Researcher: A tyrosine on one of the target's helices offers its broad ring to this site, with a threonine and a serine about a turn away. The target is a helix-turn-helix protein from Cyclobacteriaceae, possibly just one domain of it, and the binder is a 67-residue minibinder.

Target: MGQFKNIEFLKLVGSRIESIRKSKNLTHEILAERMDLNDVRQIGRVINAETNFSTSEIYRFSMALGVQPKELFDFEIDLKTDFNKTSE

Starting binder: DDEEEIAILKQYYDSVYQLYQEFQQEIANGEVDADDEASVQEFLDDMQEVMERLLERIERIIEEMQQ

Structure prediction before any mutation:
Amino acid sequence: MGQFKNIEFLKLVGSRIESIRKSKNLTHEILAERMDLNDVRQIGRVINAETNFSTSEIYRFSMALGVQPKELFDFEIDLKTDFNKTSE
Amino acid sequence: DDEEEIAILKQYYDSVYQLYQEFQQEIANGEVDADDEASVQEFLDDMQEVMERLLERIERIIEEMQQ
């Protein structure tokens, strides 16, 4: 279903965006400016998964944050932290 | 629960695949800035990598269940 995306998945992506934004000390206003958005509130809507945001928006978020796109999907399932902590 | 983990991973795979198809459509519609084609292609490649890693994780769980 193109209209209905997995809301829990979108929440994870939004949480990832927020975590990176905070770690880089970026405001919603700065992100909106980098993304050429007229409405800063769209940043909050995406971060909180309040809209069914588009893939092109995710792409623009990765550019505005200065990260590889796969970092936006780098949550619990990828388990990179577990690999780095391997104790065998 | 391994069966529950597989179901969740399949849902995430489907979600990424849906986003991947949508992005290809947005590119075809001219809704993505084409001036940076290398970045667009890298984004597509990253989404495919995410999907491949989800499948690999599912395969490892299934293999472990068979032991």

Modeller: That is the target's Tyr59, near Thr55 and Ser56, and the binder meets it with two helices and a connecting loop. Every structure and outcome here is computed, by comparing predicted interfaces, and none is measured. Each candidate is judged against the template, the best design so far.

Researcher: All mutations are in the binder. What about phenylalanine 23 to tyrosine with phenylalanine 43 to glutamate?

Modeller: Both rings pack on target Thr55 and Tyr59. Phe23 also meets the target's Ser56, and Phe43 its Ile58 and Pro69. The pair is predicted to be severely damaging, with no reliable binding arrangement. Burying a charge among nonpolar groups is probably costly, though either mutation could contribute.

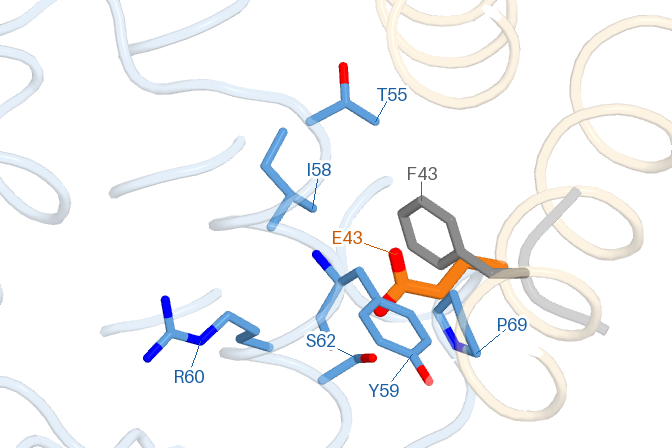
Phenylalanine 43 to glutamate, overlaid on the earlier pose near target Thr55, Ile58, Tyr59 and Pro69, with the old side chain gray, the new one orange and target residues blue. The close-ups each come from a single predicted structure, whose polar contacts are dashed; the text goes by what most predictions agree on, which may be fewer bonds.

Researcher: And glutamine 18 to glycine with phenylalanine 43 to methionine?

Modeller: Gln18, in the first helix, only grazes target Gln3, Phe4 and Lys5, while Phe43 sits centrally in the second. This candidate scores far below the template and cannot be placed confidently. Glycine may loosen the helix, and methionine lacks a flat packing face.

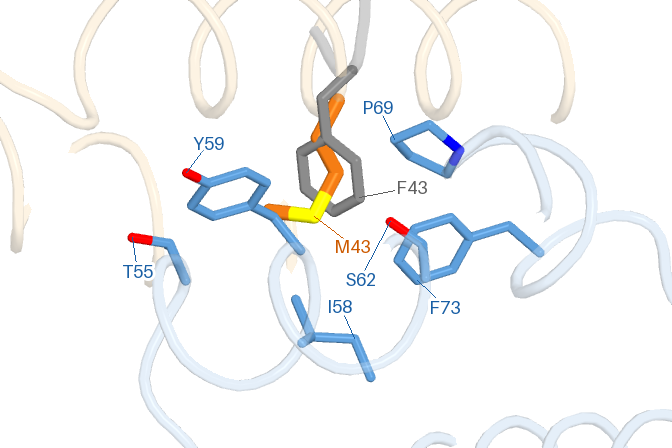
Phenylalanine 43 to methionine, with target Thr55, Ile58, Tyr59, Pro69 and Phe73.

Researcher: Serine 15 to methionine, together with phenylalanine 23 to histidine?

Modeller: Ser15 rests on target Phe9, and Phe23 on target Thr55, Ser56 and Tyr59. Predicted binding is sharply reduced, leaving no dependable pose. Both replacements for Phe23 are more polar, which may suit that patch poorly, but neither comes alone.

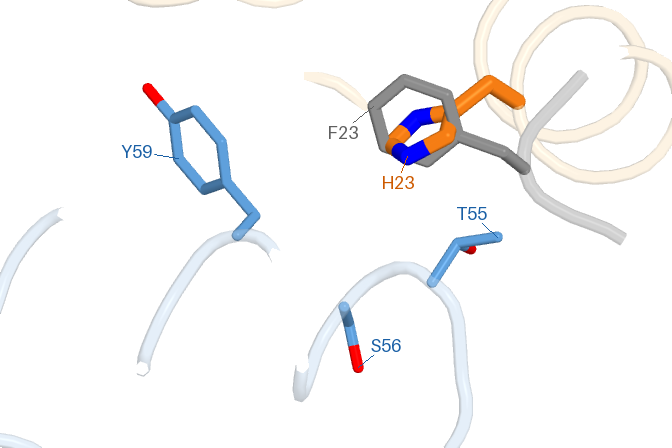
Phenylalanine 23 to histidine, with target Thr55, Ser56 and Tyr59.

Researcher: What does glutamate 22 to histidine do by itself?

Modeller: Glu22, in the first helix, forms a salt bridge with target Lys5, packs on target Ser54 and hydrogen-bonds to the side chain and backbone of target Thr55. The modelled interface deteriorates badly, and the binder's placement becomes uncertain. Histidine probably cannot reproduce the carboxylate's reach and hydrogen bonding.

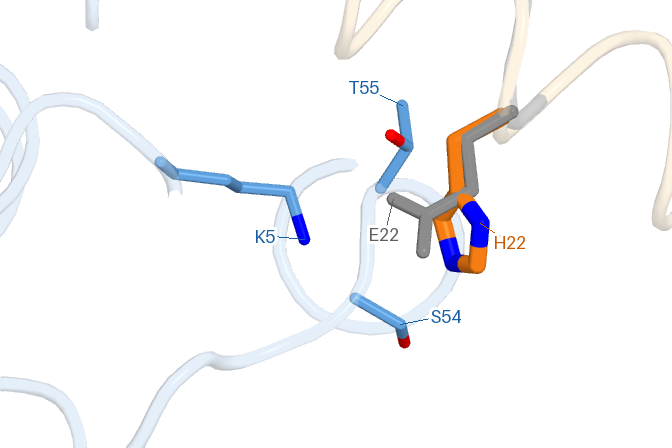
Glutamate 22 to histidine, overlaid on the earlier pose beside target Lys5, Ser54 and Thr55.

Researcher: How about glutamate 42 to arginine?

Modeller: Glu42, in the second helix, hydrogen-bonds to target Gln68. The charge reversal is predicted to be advantageous, and this candidate becomes the template. Arg42 finds no lasting partner, although binder Ser39 now packs on target Met63. The contacts alone do not explain the gain.

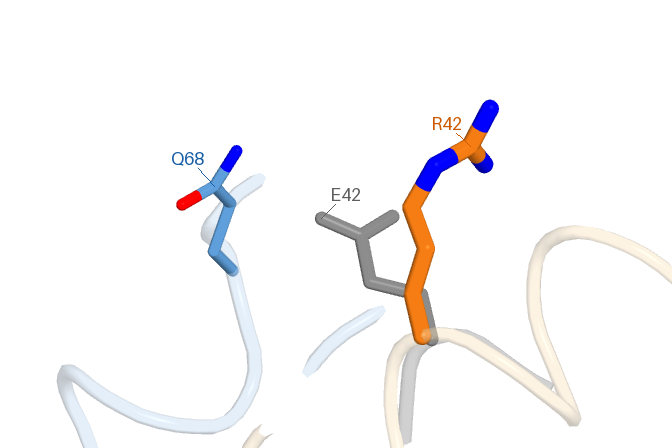
Glutamate 42 to arginine, with target Gln68.

Researcher: Then glutamate 22 to aspartate with arginine 57 to glutamate?

Modeller: Glu22 holds its earlier contacts plus a hydrogen bond to target Gln3, and Arg57 just brushes target Leu79. The combination is computed to be unfavorable. Asp22 hardly reaches target Thr55, Glu57 has no steady partner, and binder Glu26 stops packing on target Ser56. Aspartate keeps the charge but seems too short, though the other mutation may share responsibility.

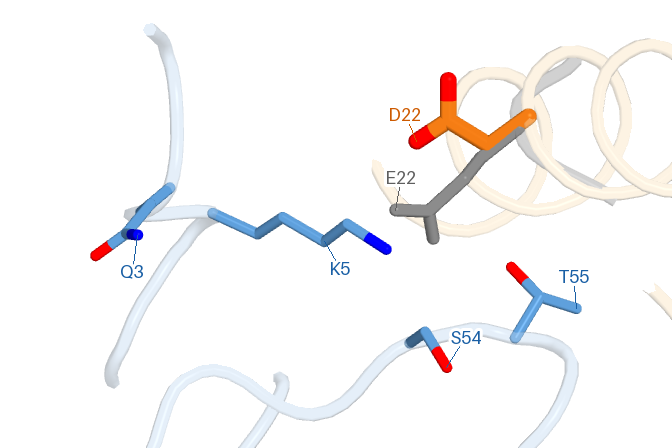
Glutamate 22 to aspartate, with target Gln3, Lys5, Ser54 and Thr55.

Researcher: What of aspartate 46 to glutamine and methionine 47 to isoleucine?

Modeller: In the second helix, Asp46 packs on target Pro69 and Lys70 and hydrogen-bonds to that lysine's backbone. Met47 lies against target Thr55 and Phe73. The template scores far above this candidate. Gln46 keeps its contacts and adds a hydrogen bond to target Gln68, but Ile47 loses touch, and binder Glu22 loses its backbone bond to target Thr55. The shorter, branched isoleucine is the likelier cause.

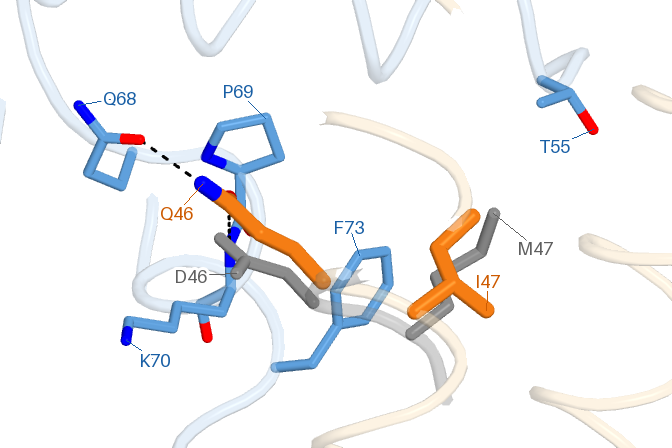
Aspartate 46 to glutamine and methionine 47 to isoleucine, with target Thr55, Gln68, Pro69, Lys70 and Phe73.

Researcher: Glutamine 18 to phenylalanine, with phenylalanine 43 to tyrosine?

Modeller: In this template, Gln18 hydrogen-bonds to the backbone of target Phe4, and Phe43 packs on target Thr55, Ile58, Tyr59, Pro69 and Phe73. Predicted binding is reduced. Phe18 makes no steady contact. Tyr43 keeps the packing and hydrogen-bonds to target Thr55, but binder Leu19 loses its backbone bond to that threonine, and binder Glu22 its salt bridge. The added hydroxyl may disturb existing bonds, though its effect is not isolated.

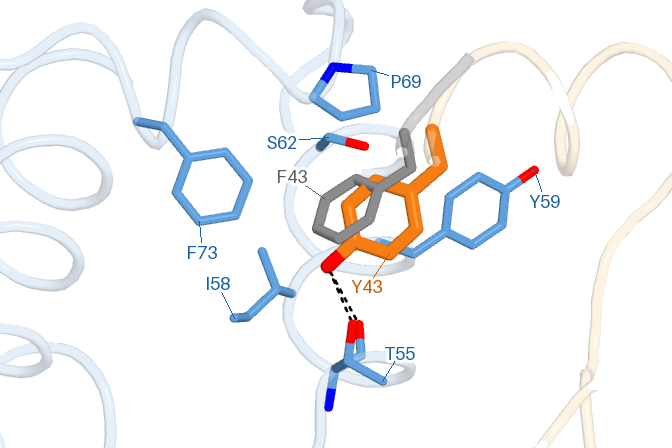
Phenylalanine 43 to tyrosine, with target Thr55, Ile58, Tyr59, Pro69 and Phe73.

Researcher: And tyrosine 12 to serine alongside glutamate 26 to isoleucine?

Modeller: Both are in the first helix. Tyr12 covers target Phe9, Leu12 and Leu79, while Glu26 packs on target Ser56 and hydrogen-bonds to its side chain and backbone. Together they are computed to be strongly unfavorable, and no trustworthy complex emerges. Serine gives up nonpolar surface and isoleucine cannot form those bonds, so either could be responsible.

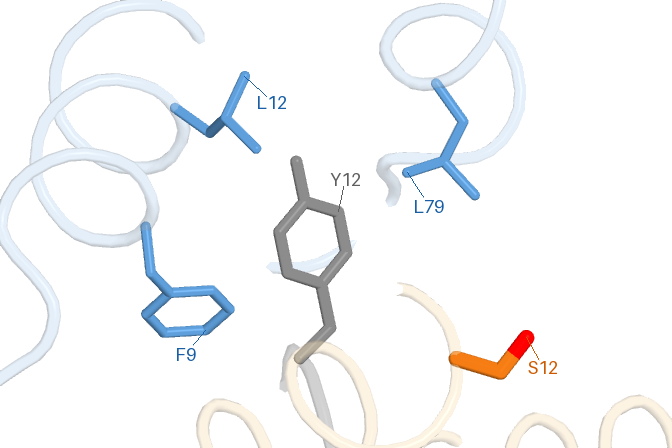
Tyrosine 12 to serine, overlaid on the earlier pose near target Phe9, Leu12 and Leu79.

Researcher: What about tyrosine 12 to tryptophan with arginine 53 to serine?

Modeller: Tyr12 lies on that same nonpolar patch, and Arg53, in the second helix, has no steady contact. The modelled interface improves, and both mutations enter the template. Trp12 packs on target Phe9, Leu12, Phe75 and Ile77, while Ser53 has no regular partner. Binder Glu5 and Leu9 now reach target Ile77, and binder Val50 meets target Lys70. The larger ring plausibly fills the patch better, but removing a positive charge near that lysine could also help.

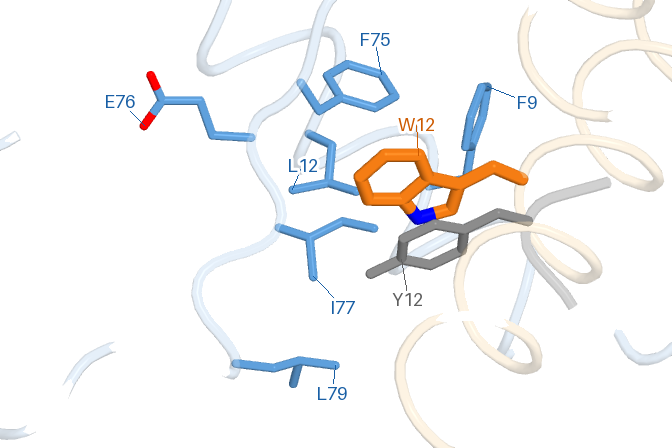
Tyrosine 12 to tryptophan, with target Phe9, Leu12, Phe75 and Ile77.

Researcher: How does phenylalanine 43 to methionine fare alone?

Modeller: Phe43 still packs on target Thr55, Ile58, Tyr59 and Pro69. The mutation is predicted to be highly damaging, with no convincing pose. This isolates the position and suggests that hydrophobicity is not enough: of its replacements, only tyrosine, which keeps the ring, retains a confident placement.

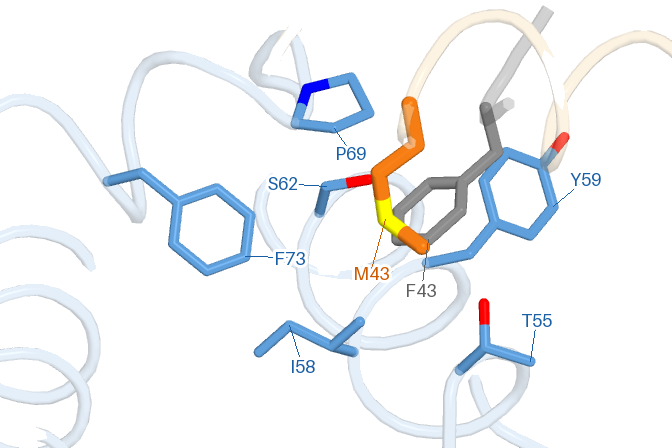
Phenylalanine 43 to methionine, with target Thr55, Ile58, Tyr59 and Pro69.

Researcher: Aspartate 36 to tryptophan?

Modeller: Asp36, in the loop, makes only glancing contact with target Tyr59. The candidate scores far below the template, and its docking is unresolved. So light a contact does not explain that; perhaps aspartate helps shape the loop.

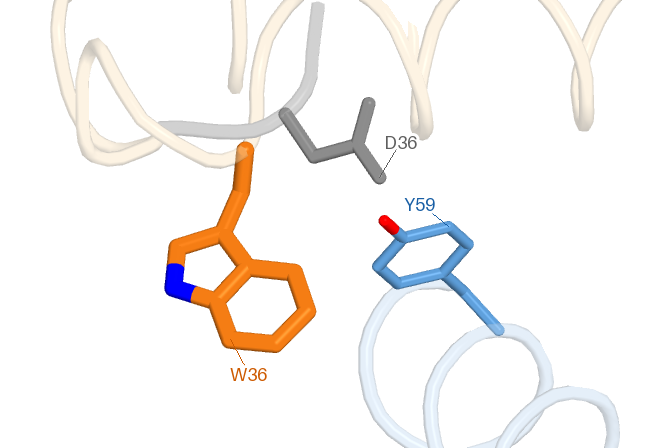
Aspartate 36 to tryptophan, overlaid on the earlier pose beside target Tyr59.

Researcher: What happens with leucine 19 to tyrosine and glutamate 26 to methionine?

Modeller: Leu19, in the first helix, nestles against target Phe9, Thr55 and Phe73, with a backbone hydrogen bond to the threonine. Glu26 hydrogen-bonds to target Ser54 and Ser56. Predicted binding is greatly reduced, with no settled arrangement. Tyrosine may crowd the space, and methionine, like isoleucine earlier, cannot replace glutamate's bonds. Their effects cannot be separated.

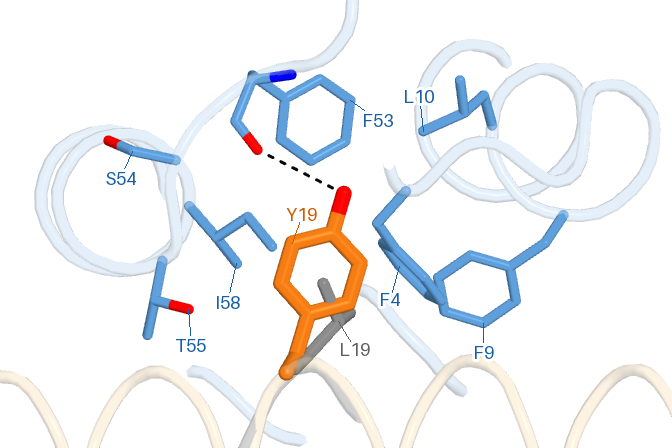
Leucine 19 to tyrosine, with target Phe9, Phe53, Thr55 and Ile58.

Researcher: And glutamate 31 to tyrosine?

Modeller: This loop residue skims target Ser56. The mutation is computed to be unfavorable. Tyr31 finds no stable contact, binder Val32 and Val40 come off target Tyr59, and binder Glu26 stops packing on target Ser56. That suggests a shift in the loop and its neighbors.

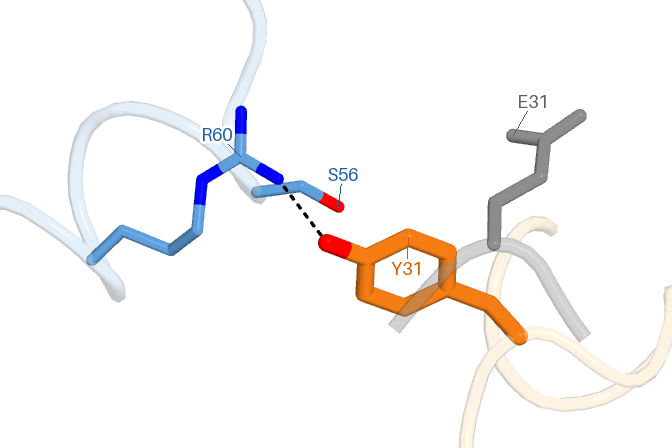
Glutamate 31 to tyrosine, with target Ser56 and Arg60.

Researcher: What about leucine 54 to tryptophan?

Modeller: Leu54, in the second helix, has no consistent contact with the target. The candidate scores above the template and replaces it. Trp54 packs on target Phe73 and Phe75. Binder Val16 gains target Phe73 and binder Arg42 gains target Pro69, although binder Trp12 leaves target Phe9. The long indole apparently reaches aromatic surface that leucine cannot.

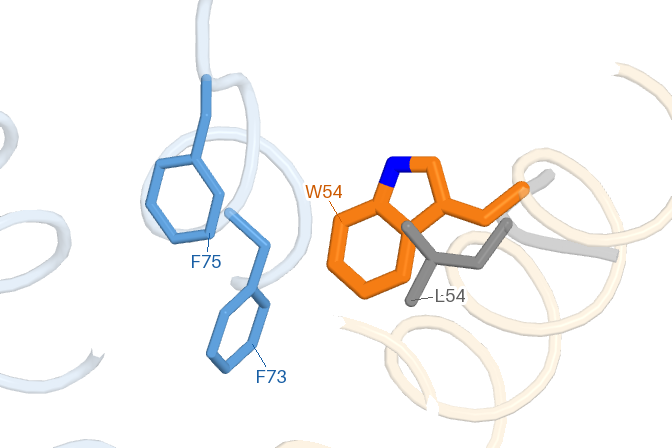
Leucine 54 to tryptophan, with target Phe73 and Phe75.

Researcher: Valine 40 to isoleucine?

Modeller: Val40, early in the second helix, packs on target Tyr59. The modelled interface deteriorates. Ile40 keeps that contact, and new packing appears on target Ser62, Pro69 and Glu76. However, binder Leu19, Glu22 and Glu26 lose their backbone-mediated bonds to target Thr55 and Ser56. The extra carbon may nudge the binder out of alignment.

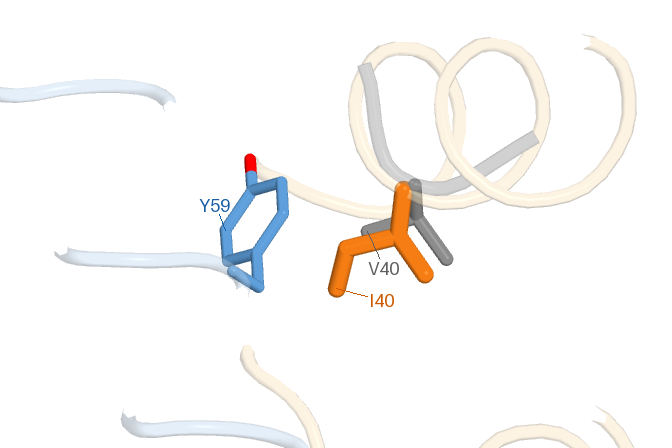
Valine 40 to isoleucine, with target Tyr59.

Researcher: And serine 39 to glycine?

Modeller: Ser39, just before it, rests on target Tyr59 and Met63. This is predicted to be damaging. Gly39 scarcely meets the tyrosine, and binder Glu26 loses its packing on target Ser56, although binder Gln18 gains a bond to the backbone of target Phe4. Glycine probably costs both packing and helix stability.

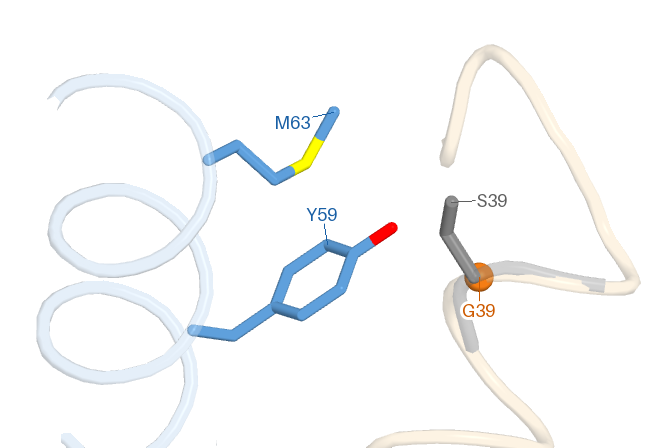
Serine 39 to glycine, with target Tyr59 and Met63.

Researcher: Suppose serine 39 to glycine comes with leucine 55 to glutamine?

Modeller: Ser39 has the same partners, and Leu55, in the second helix, has no steady contact with the target. The pair scores far below the template, a larger drop than with glycine alone. Gly39 again only grazes target Tyr59, and Gln55 stays unengaged. Binder Glu22 loses its bonds to target Thr55, and binder Arg42 leaves target Pro69. The further loss suggests that Leu55 supports the binder's own fold.

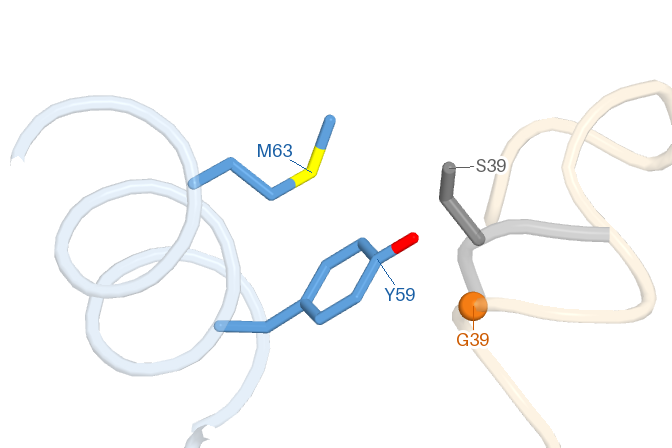
Serine 39 to glycine, shown beside target Tyr59 and Met63.

Researcher: What of glutamine 11 to phenylalanine with methionine 47 to leucine?

Modeller: Gln11, in the first helix, has no regular partner, while Met47 packs on target Thr55 and Phe73. The pair is computed to be very unfavorable and yields no confident placement. As with isoleucine, a branched chain may lack methionine's reach, but neither substitution appears alone.

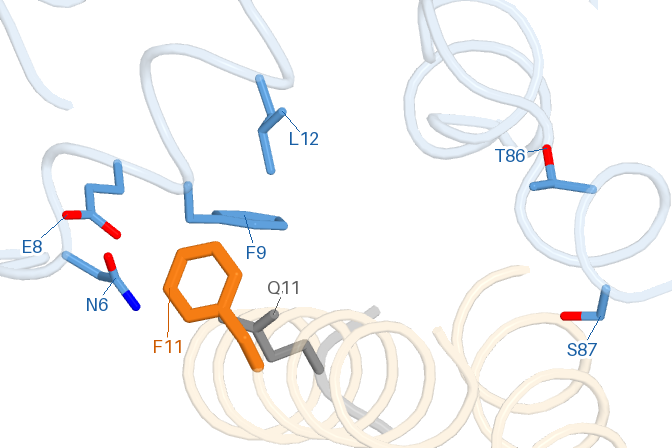
Glutamine 11 to phenylalanine, with target Asn6, Glu8, Phe9 and Leu12.

Researcher: Which design is best overall?

Modeller: The template carrying tyrosine 12 to tryptophan, glutamate 42 to arginine, arginine 53 to serine and leucine 54 to tryptophan. It scores far above the start, and its predicted interface is confident.

Final binder: DDEEEIAILKQWYDSVYQLYQEFQQEIANGEVDADDEASVQRFLDDMQEVMESWLERIERIIEEMQQ

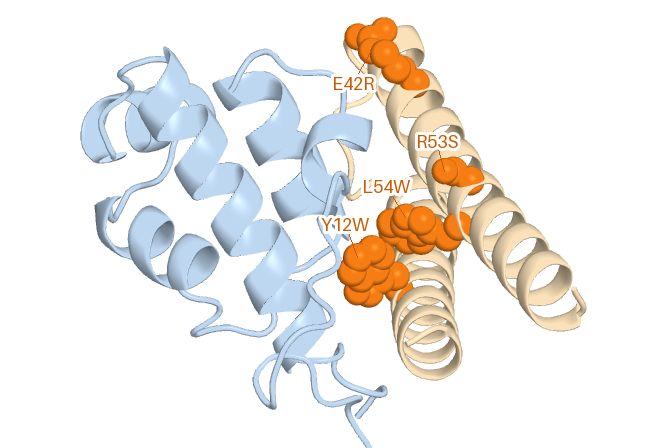
The whole final complex, with the target pale blue, the binder pale orange and the side chains that differ from the start as orange spheres.

Researcher: So what does this target want from a binder?

Modeller: The predictions favor a close-fitting nonpolar center, with binder Phe43 against target Thr55, Ile58, Tyr59 and Pro69. Binder Leu19, Phe23 and Met47 surround it, though the evidence for those comes from paired mutations. Large aromatics suit the patch around target Phe73, Phe75 and Ile77: binder Trp54 clearly, and Trp12 probably.

At the polar edge, the predictions favor binder Glu22, and probably Glu26, for hydrogen bonds to target Thr55 and Ser56. Beside target Tyr59 they prefer compact side chains, as in binder Ser39 and Val40, and at binder position 42 arginine over glutamate. They argue against losing the central ring, adding bulky aromatics at loop positions 31 and 36, putting glycine at 39 or making Leu55 polar. Extra packing is not expected to pay if it costs the hydrogen bonds around target Thr55 and Ser56.